Student: The target is a thiol-disulfide isomerase/thioredoxin from Micromonosporaceae.

Target sequence: MADSVVGEGLDRALLERLGVEPGRVTLLQFSTAFCAPCRAVRRISAEVAALLPEVRHVEVDAESHLDEVRALEIGRTPTLLILDAGGRVTRRATGVPTKPQLIAALAGLLAA

Starting binder: MKKFKKIKLSPAEKKIFLKKLKKILKRLKKAKNKKEFALIANIAQNMIDYAEGDEKEIEEVAEKILKVIKKKQ

In silico complex, binder last:
Amino acid sequence: MADSVVGEGLDRALLERLGVEPGRVTLLQFSTAFCAPCRAVRRISAEVAALLPEVRHVEVDAESHLDEVRALEIGRTPTLLILDAGGRVTRRATGVPTKPQLIAALAGLLAA
Amino acid sequence: MKKFKKIKLSPAEKKIFLKKLKKILKRLKKAKNKKEFALIANIAQNMIDYAEGDEKEIEEVAEKILKVIKKKQ
């Protein structure tokens, strides 16, 4: 019922507004414009998505999506959510992860 | 965690930044409860922390945002 169903902030319409496609693991990044740590997360996430075809990186401009920020309770930027293929949030991280940390988090999900 | 410098904006980027600051100021003033205000304030604070607005109008709007956050928190 949680993140992959209508209601509690992760309904299908919300995911579609953010450009999240079902059927793939998504690195959903919330950023503000002109943000150096956001650029670092973008670079790391893009590199990981290039290595893992099952993984898609989607970046959302937080100041242009404040209703979605509220619904997902995004408390700072950058914030990175890892969504499974059903659109359920499995992990939240603020700040800039290392590439090995991100790969390790995804490996557990992809192996399941 | 690495320290990140504020981004210095081109003239075109300053116009975009100013528009975004004005929009979030409007949303901040219209927040209906403490939770909504806090989330919007955090995003607005991030915008101000990460980019350098070296222009009078940008500085004025950013200052208004910070005053609203201080008074309402």

Tutor: All structures and binding effects here are computed predictions rather than experimental measurements.

Student: How does the binder substitution p.Ile43Pro affect the predicted favourability of binding?

Tutor: It goes down sharply from the starting design, our baseline. Ile43, in the binder's second helix, rests against target Ala62 and Arg76; with proline, no reliable pose emerges. Proline cannot donate a backbone hydrogen bond, so it probably disturbs the helix.

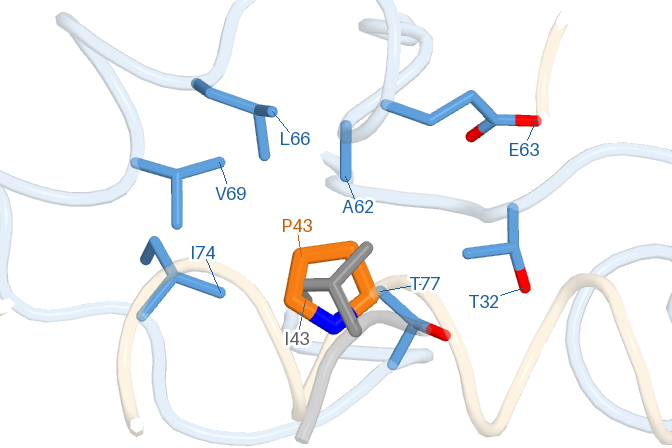
Binder p.Ile43Pro overlaid on the earlier pose near target Thr32, Ala62 and Glu63, with the old side chain gray, the new one orange and target residues blue. Only one of the repeated predictions is pictured each time, with dashes for its possible hydrogen bonds; only those that persist from model to model count as bonds in the text.

Student: What change in predicted affinity comes with p.Phe4Ile?

Tutor: It falls. Phe4, in the binder's N-terminal loop, covers a nonpolar patch of target Ala36, Pro37, Ala40 and Val96. Isoleucine makes no lasting contact, suggesting that this patch needs a ring's reach and breadth.

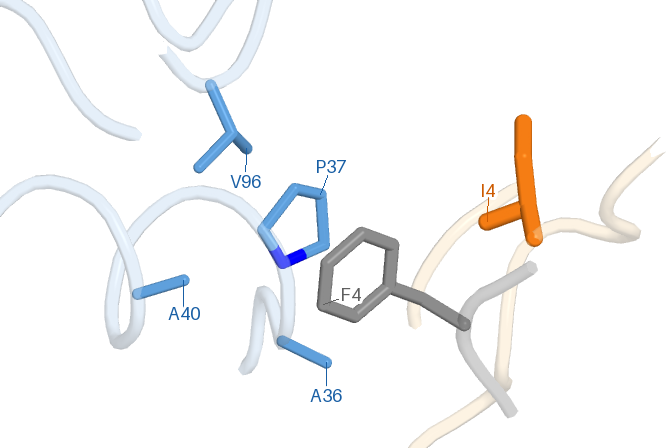
Binder p.Phe4Ile with target Ala36, Pro37, Ala40 and Val96.

Student: Should p.Met1Gln with p.Phe4Tyr be considered a gain-of-binding variant?

Tutor: Yes, it is predicted to gain binding and becomes the baseline. Tyr4 covers the same target patch as phenylalanine, while binder residue 1 has no stable contact before or after. The contacts don't explain the gain, and neither substitution can be credited alone.

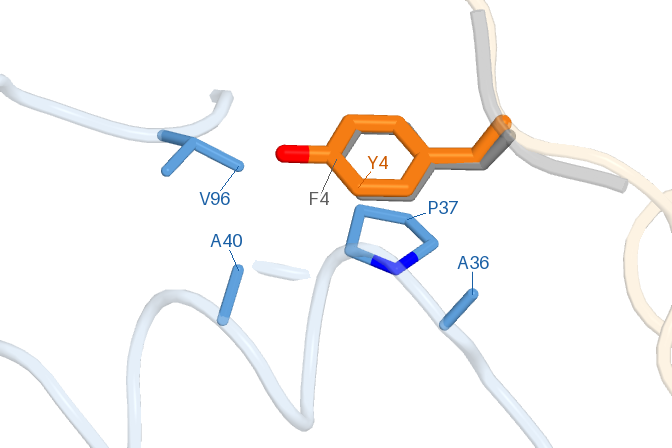
Binder p.Phe4Tyr with target Ala36, Pro37, Ala40 and Val96.

Student: Is p.Phe17Ile with p.Ile40Arg expected to keep, gain or lose binding?

Tutor: It is likely to lose binding. Residue 17, in the binder's first helix, still meets target Phe34, and residue 40, in the second, still only grazes target Leu66. Binder Ile43 picks up target Glu63, but binder Leu9 and Lys20 lose target Phe34 and Ala33, respectively. Removing the ring may loosen this region, though the arginine could also contribute.

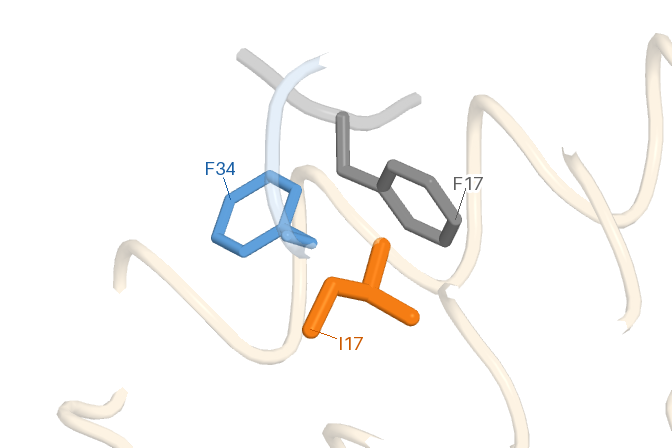
Binder p.Phe17Ile with target Phe34.

Student: Does p.Ala51His outperform the baseline in predicted binding?

Tutor: No, it underperforms badly. Ala51, in the loop after the binder's second helix, brushes target Phe34. Histidine finds no stable contact, the pose shifts, and binder Lys20 leaves target Ala33. The larger side chain may not fit the original arrangement.

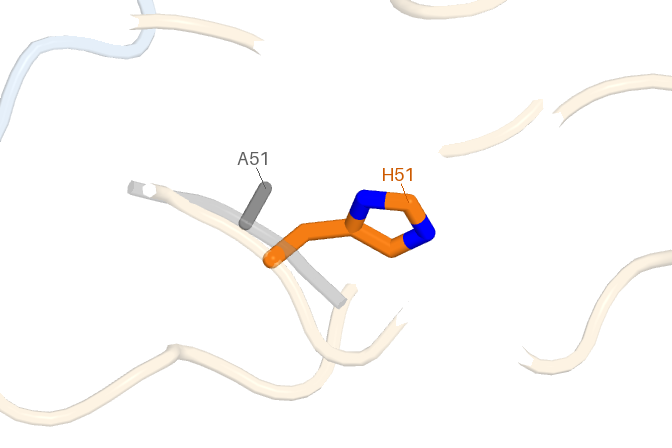
Binder p.Ala51His, old binder overlaid on the new pose, with no target residue near enough to draw.

Student: Which should bind more tightly, the baseline or p.Leu9Phe with p.Met47Asn?

Tutor: The baseline, by a wide predicted margin. Binder Leu9, in the N-terminal loop, contacts target Phe34, and binder Met47, in the second helix, lies against target Thr32 and Glu63. The variant has no dependable pose. Crowding at 9 or lost nonpolar surface at 47 could be responsible.

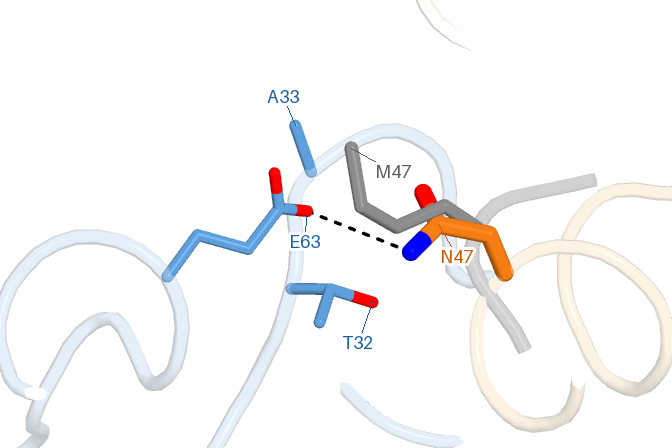
Binder p.Met47Asn with target Thr32, Ala33 and Glu63.

Student: What does p.Ile43Asp do to the computed favourability of binding?

Tutor: It drops steeply. Instead of resting on target Ala62 and Arg76, the new aspartate touches target Thr32 and sits near the negatively charged target Glu63. Binder Leu9 also loses target Phe34. Charge repulsion and lost hydrophobic packing are plausible causes.

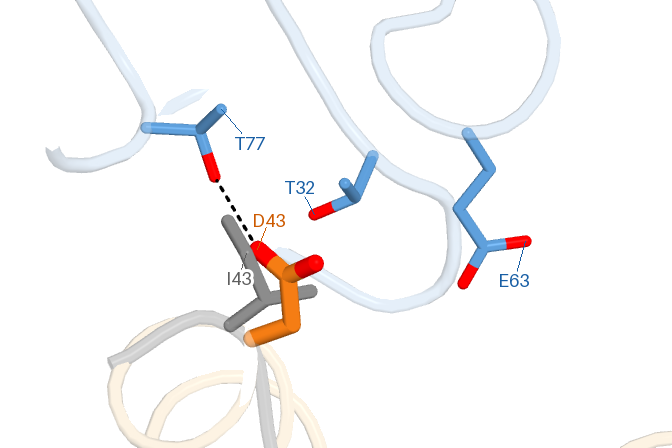
Binder p.Ile43Asp, old binder overlaid on the new pose, with target Thr32, Glu63 and Thr77.

Student: Describe the change in predicted affinity from p.Ile40Met with p.Asn46Met.

Tutor: It falls a long way. In the binder's second helix, Met40 makes fuller contact with target Leu66, and Met46 lies against target Arg76 and Thr77. But Asn46 hydrogen-bonds to Thr77, including its backbone, which methionine does not do. I suspect that loss, although the pairing prevents certainty.

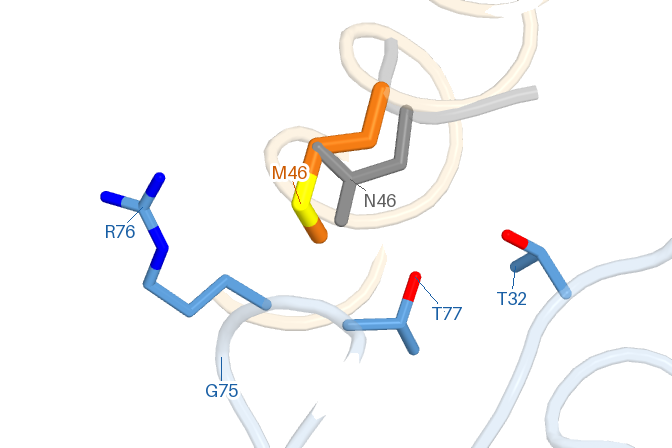
Binder p.Asn46Met with target Thr32, Gly75, Arg76 and Thr77.

Student: Does p.Ala51Gly count as a gain-of-binding variant?

Tutor: No, it is predicted to be neutral, so the baseline stays. The light touch on target Phe34 disappears, as does binder Lys20's contact with target Ala33. Both also vanish with histidine, so bulk seems the better explanation for that earlier result.

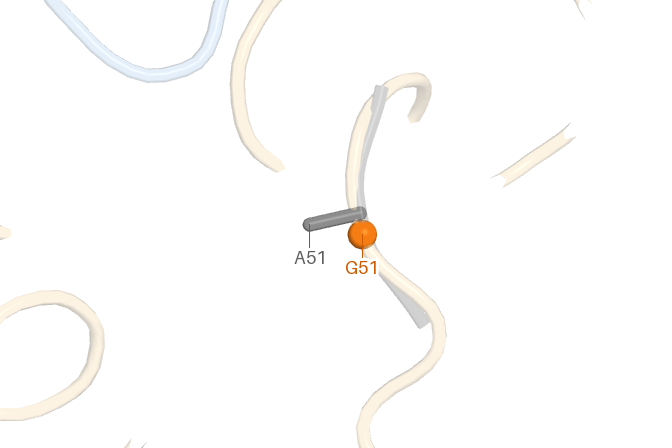
Binder p.Ala51Gly, old binder overlaid on the new pose, with no target residue near enough to draw.

Student: Would you expect p.Glu13Leu with p.Arg27Phe to keep, gain or lose binding?

Tutor: It is likely to keep it, and the baseline is unchanged. In the binder's first helix, Leu13 only skims target Phe34, which glutamate packs against. Phe27 gives up arginine's contact with target Leu66 and its salt bridge to target Asp67. These interactions appear dispensable, unless the substitutions offset each other.

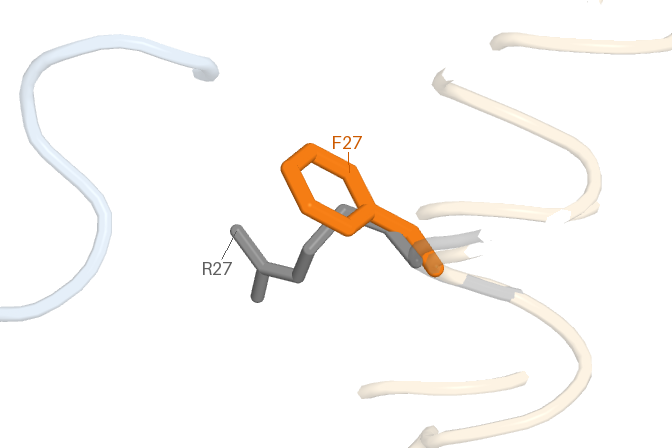
Binder p.Arg27Phe, old binder overlaid on the new pose, with no target residue near enough to draw.

Student: Is p.Glu13Ile with p.Ile43Lys predicted to outperform the baseline?

Tutor: No, it does far worse. The binder adopts a different pose, in which residue 13 loses target Phe34, residue 43 loses target Ala62 and Arg76, and neither finds a stable replacement. Since 13 tolerates leucine in the previous pair, the charge at 43 is the likelier culprit.

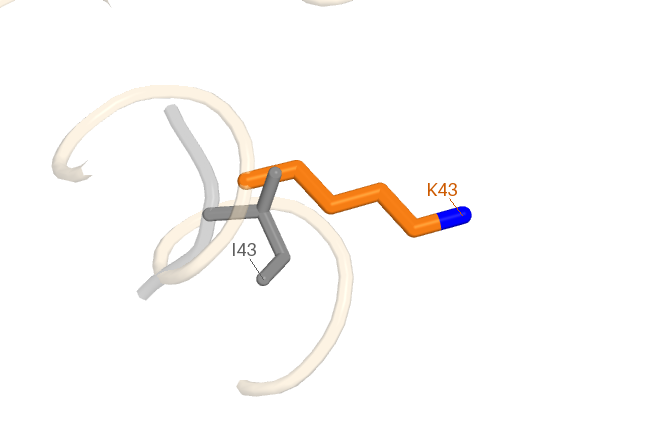
Binder p.Ile43Lys, old binder overlaid on the new pose, with no target residue near enough to draw.

Student: Compare p.Phe17Asp with the baseline: which is modelled to bind more tightly?

Tutor: The baseline, by far. Asp17 still touches target Phe34, hydrogen-bonds to its backbone and reaches target Ala33. However, the pose shifts and binder Ile16 loses Phe34. A hydrogen bond apparently cannot compensate for replacing a ring with a charge in this hydrophobic cluster.

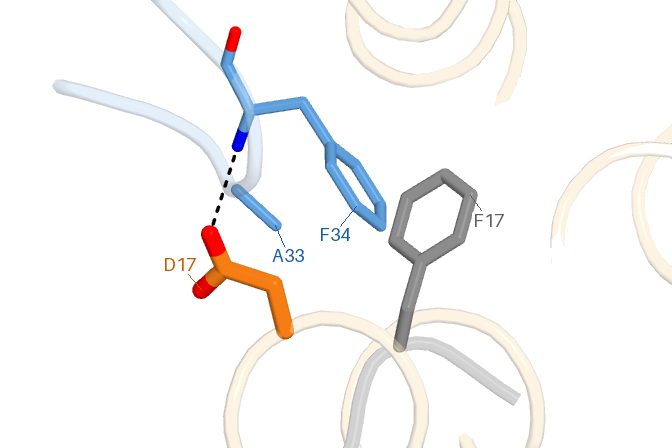
Binder p.Phe17Asp with target Ala33 and Phe34.

Student: How is the predicted favourability of binding affected by p.Phe17Tyr?

Tutor: It goes down. Tyrosine keeps the contact with target Phe34, and binder Ile43 adds one with target Val69, so the contacts don't explain the decline. Perhaps the hydroxyl is poorly accommodated in these nonpolar surroundings.

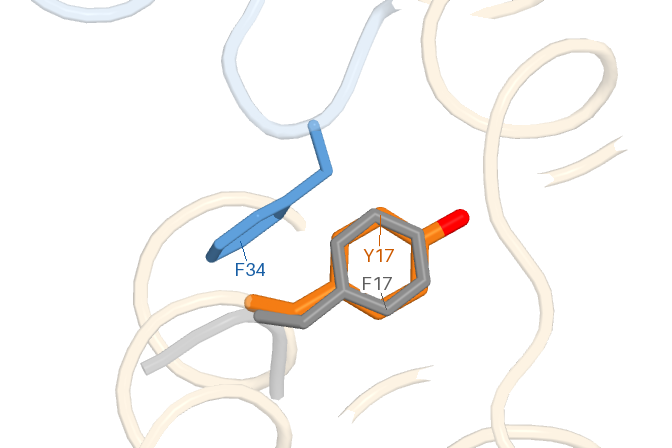
Binder p.Phe17Tyr with target Phe34.

Student: What happens to predicted affinity with p.Glu13Arg and p.Leu39Val together?

Tutor: It falls heavily. Binder residue 13 stays against target Phe34. In the binder's second helix, residue 39 trades target Arg70 and Glu73 for Val69 and Gly75. Valine is shorter and less suited to helices than leucine, which may matter, but so may the charge reversal at 13.

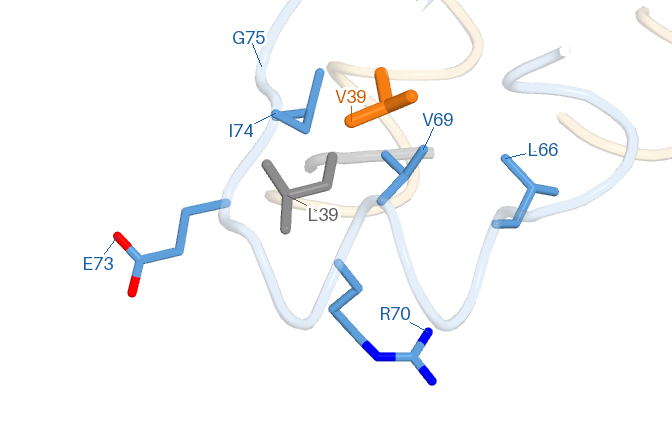
Binder p.Leu39Val with target Leu66, Val69, Arg70, Glu73 and Gly75.

Student: Is p.Ile24Arg with p.Tyr50Val a gain-of-binding variant?

Tutor: No, it shows a large predicted loss. In the binder's first helix, residue 24 exchanges packing on target Leu66 for a salt bridge with target Glu63, and Lys20 loses target Ala33. In the second, Tyr50 lies on target Cys35 and Pro37 and hydrogen-bonds to target Thr77's backbone; valine instead just contacts target Phe34 and Ala36. Losing the tyrosine's ring and hydrogen bond looks costly, though Arg24 may share the blame.

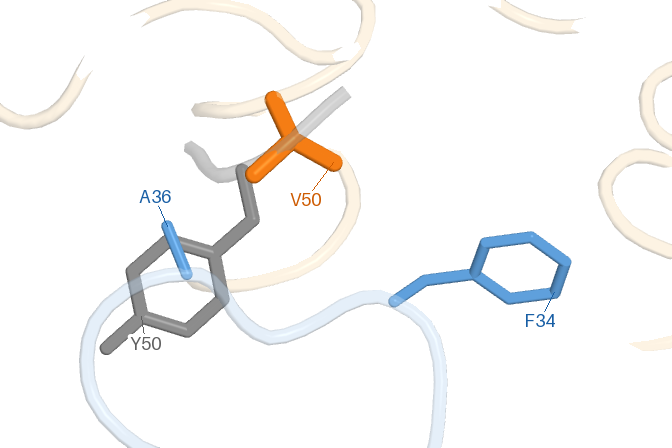
Binder p.Tyr50Val, old binder overlaid on the new pose, with target Phe34 and Ala36.

Student: Is p.Leu39Phe expected to keep, gain or lose binding?

Tutor: It is likely to gain binding, and it becomes the baseline. Where leucine meets the charged target Arg70 and Glu73, phenylalanine settles against target Ala62, Leu66, Val69 and Gly75. Binder Ile43 gains target Glu63, while binder Lys20 loses target Ala33. The larger ring probably fills this nonpolar surface better.

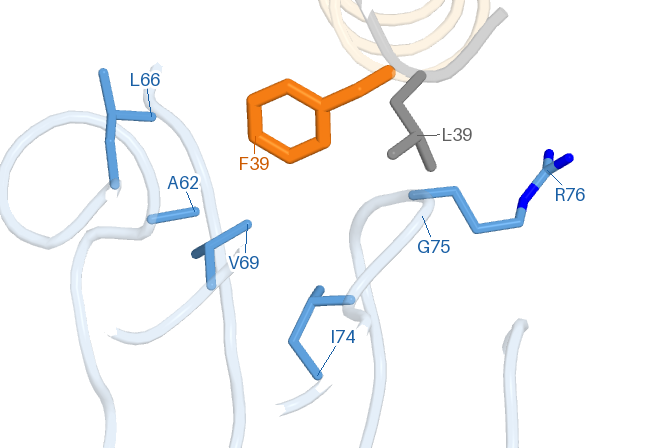
Binder p.Leu39Phe, old binder overlaid on the new pose, with target Ala62, Leu66, Val69 and Gly75.

Student: Does p.Asn33Asp with p.Ile43Ala outperform that baseline in predicted binding?

Tutor: No, it underperforms. Binder residue 33, in the loop between the helices, goes from no stable contact to a salt bridge with target Arg70. Binder Glu36 also pairs with Arg70, and binder Lys20 regains target Ala33. Yet Ala43 only grazes target Thr32, whereas isoleucine presses on both Thr32 and Glu63. That lost packing probably outweighs the additions.

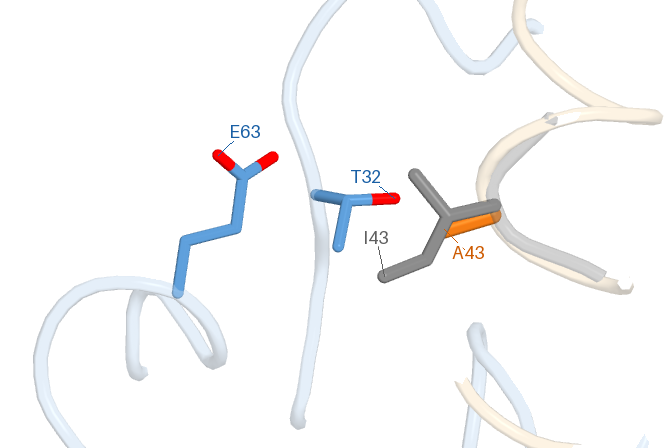
Binder p.Ile43Ala with target Thr32 and Glu63.

Student: Between p.Ile7Val and the baseline, which is predicted to bind more tightly?

Tutor: Neither; they look equivalent, so the baseline stays. Either side chain in this binder loop makes only glancing contact with target Arg39, so removing a carbon presumably costs little.

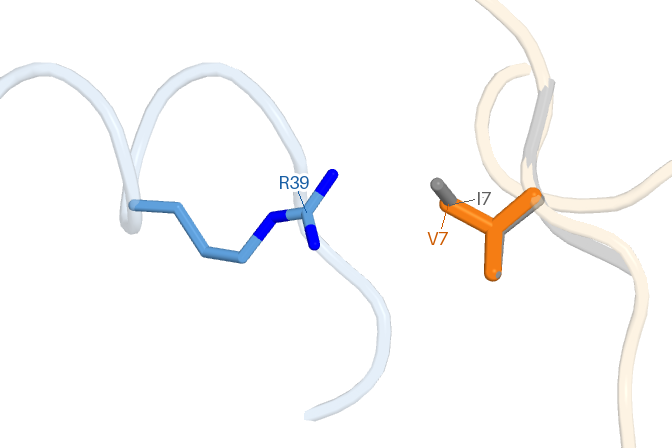
Binder p.Ile7Val with target Arg39.

Student: Which design is best overall?

Tutor: The one carrying p.Met1Gln, p.Phe4Tyr and p.Leu39Phe. It is predicted to bind far better than the starting design, with a confidently modelled interface.

Final binder: QKKYKKIKLSPAEKKIFLKKLKKILKRLKKAKNKKEFAFIANIAQNMIDYAEGDEKEIEEVAEKILKVIKKKQ

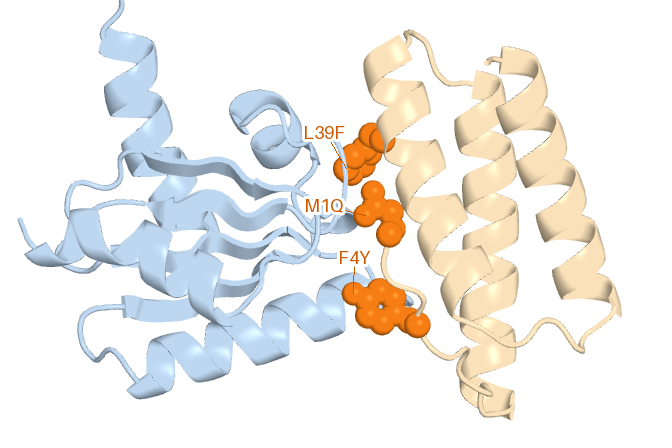
The final complex, with the target pale blue, the binder pale orange and side chains that differ from the start as orange spheres.

Student: What does this target want from a binder?

Tutor: The predictions favor aromatic rings on its nonpolar surfaces: binder Tyr4 over target Ala36, Pro37 and Ala40, and binder Phe39 against target Ala62, Leu66, Val69 and Gly75. Binder Ile16, Phe17, Met47 and Tyr50 surround target Phe34, and at 17 phenylalanine beats every alternative tried. At binder 43, beside target Thr32 and Glu63, they favor isoleucine's hydrophobic bulk.

Among polar contacts, binder Asn42 and Asn46 hydrogen-bond to target Thr77's backbone, Tyr50 hydrogen-bonds to target Arg39, and Lys20 and Arg27 form salt bridges with target Glu63. Keeping Asn46, Met47 and Tyr50 looks prudent, though each is changed only in a pair, while Arg27 seems replaceable in an earlier baseline.

The predictions argue against proline, charge or a small side chain at binder 43, losing the ring at 4, polar groups at 17 and bulk at 51. Variants that add salt bridges while giving up packing fare worse.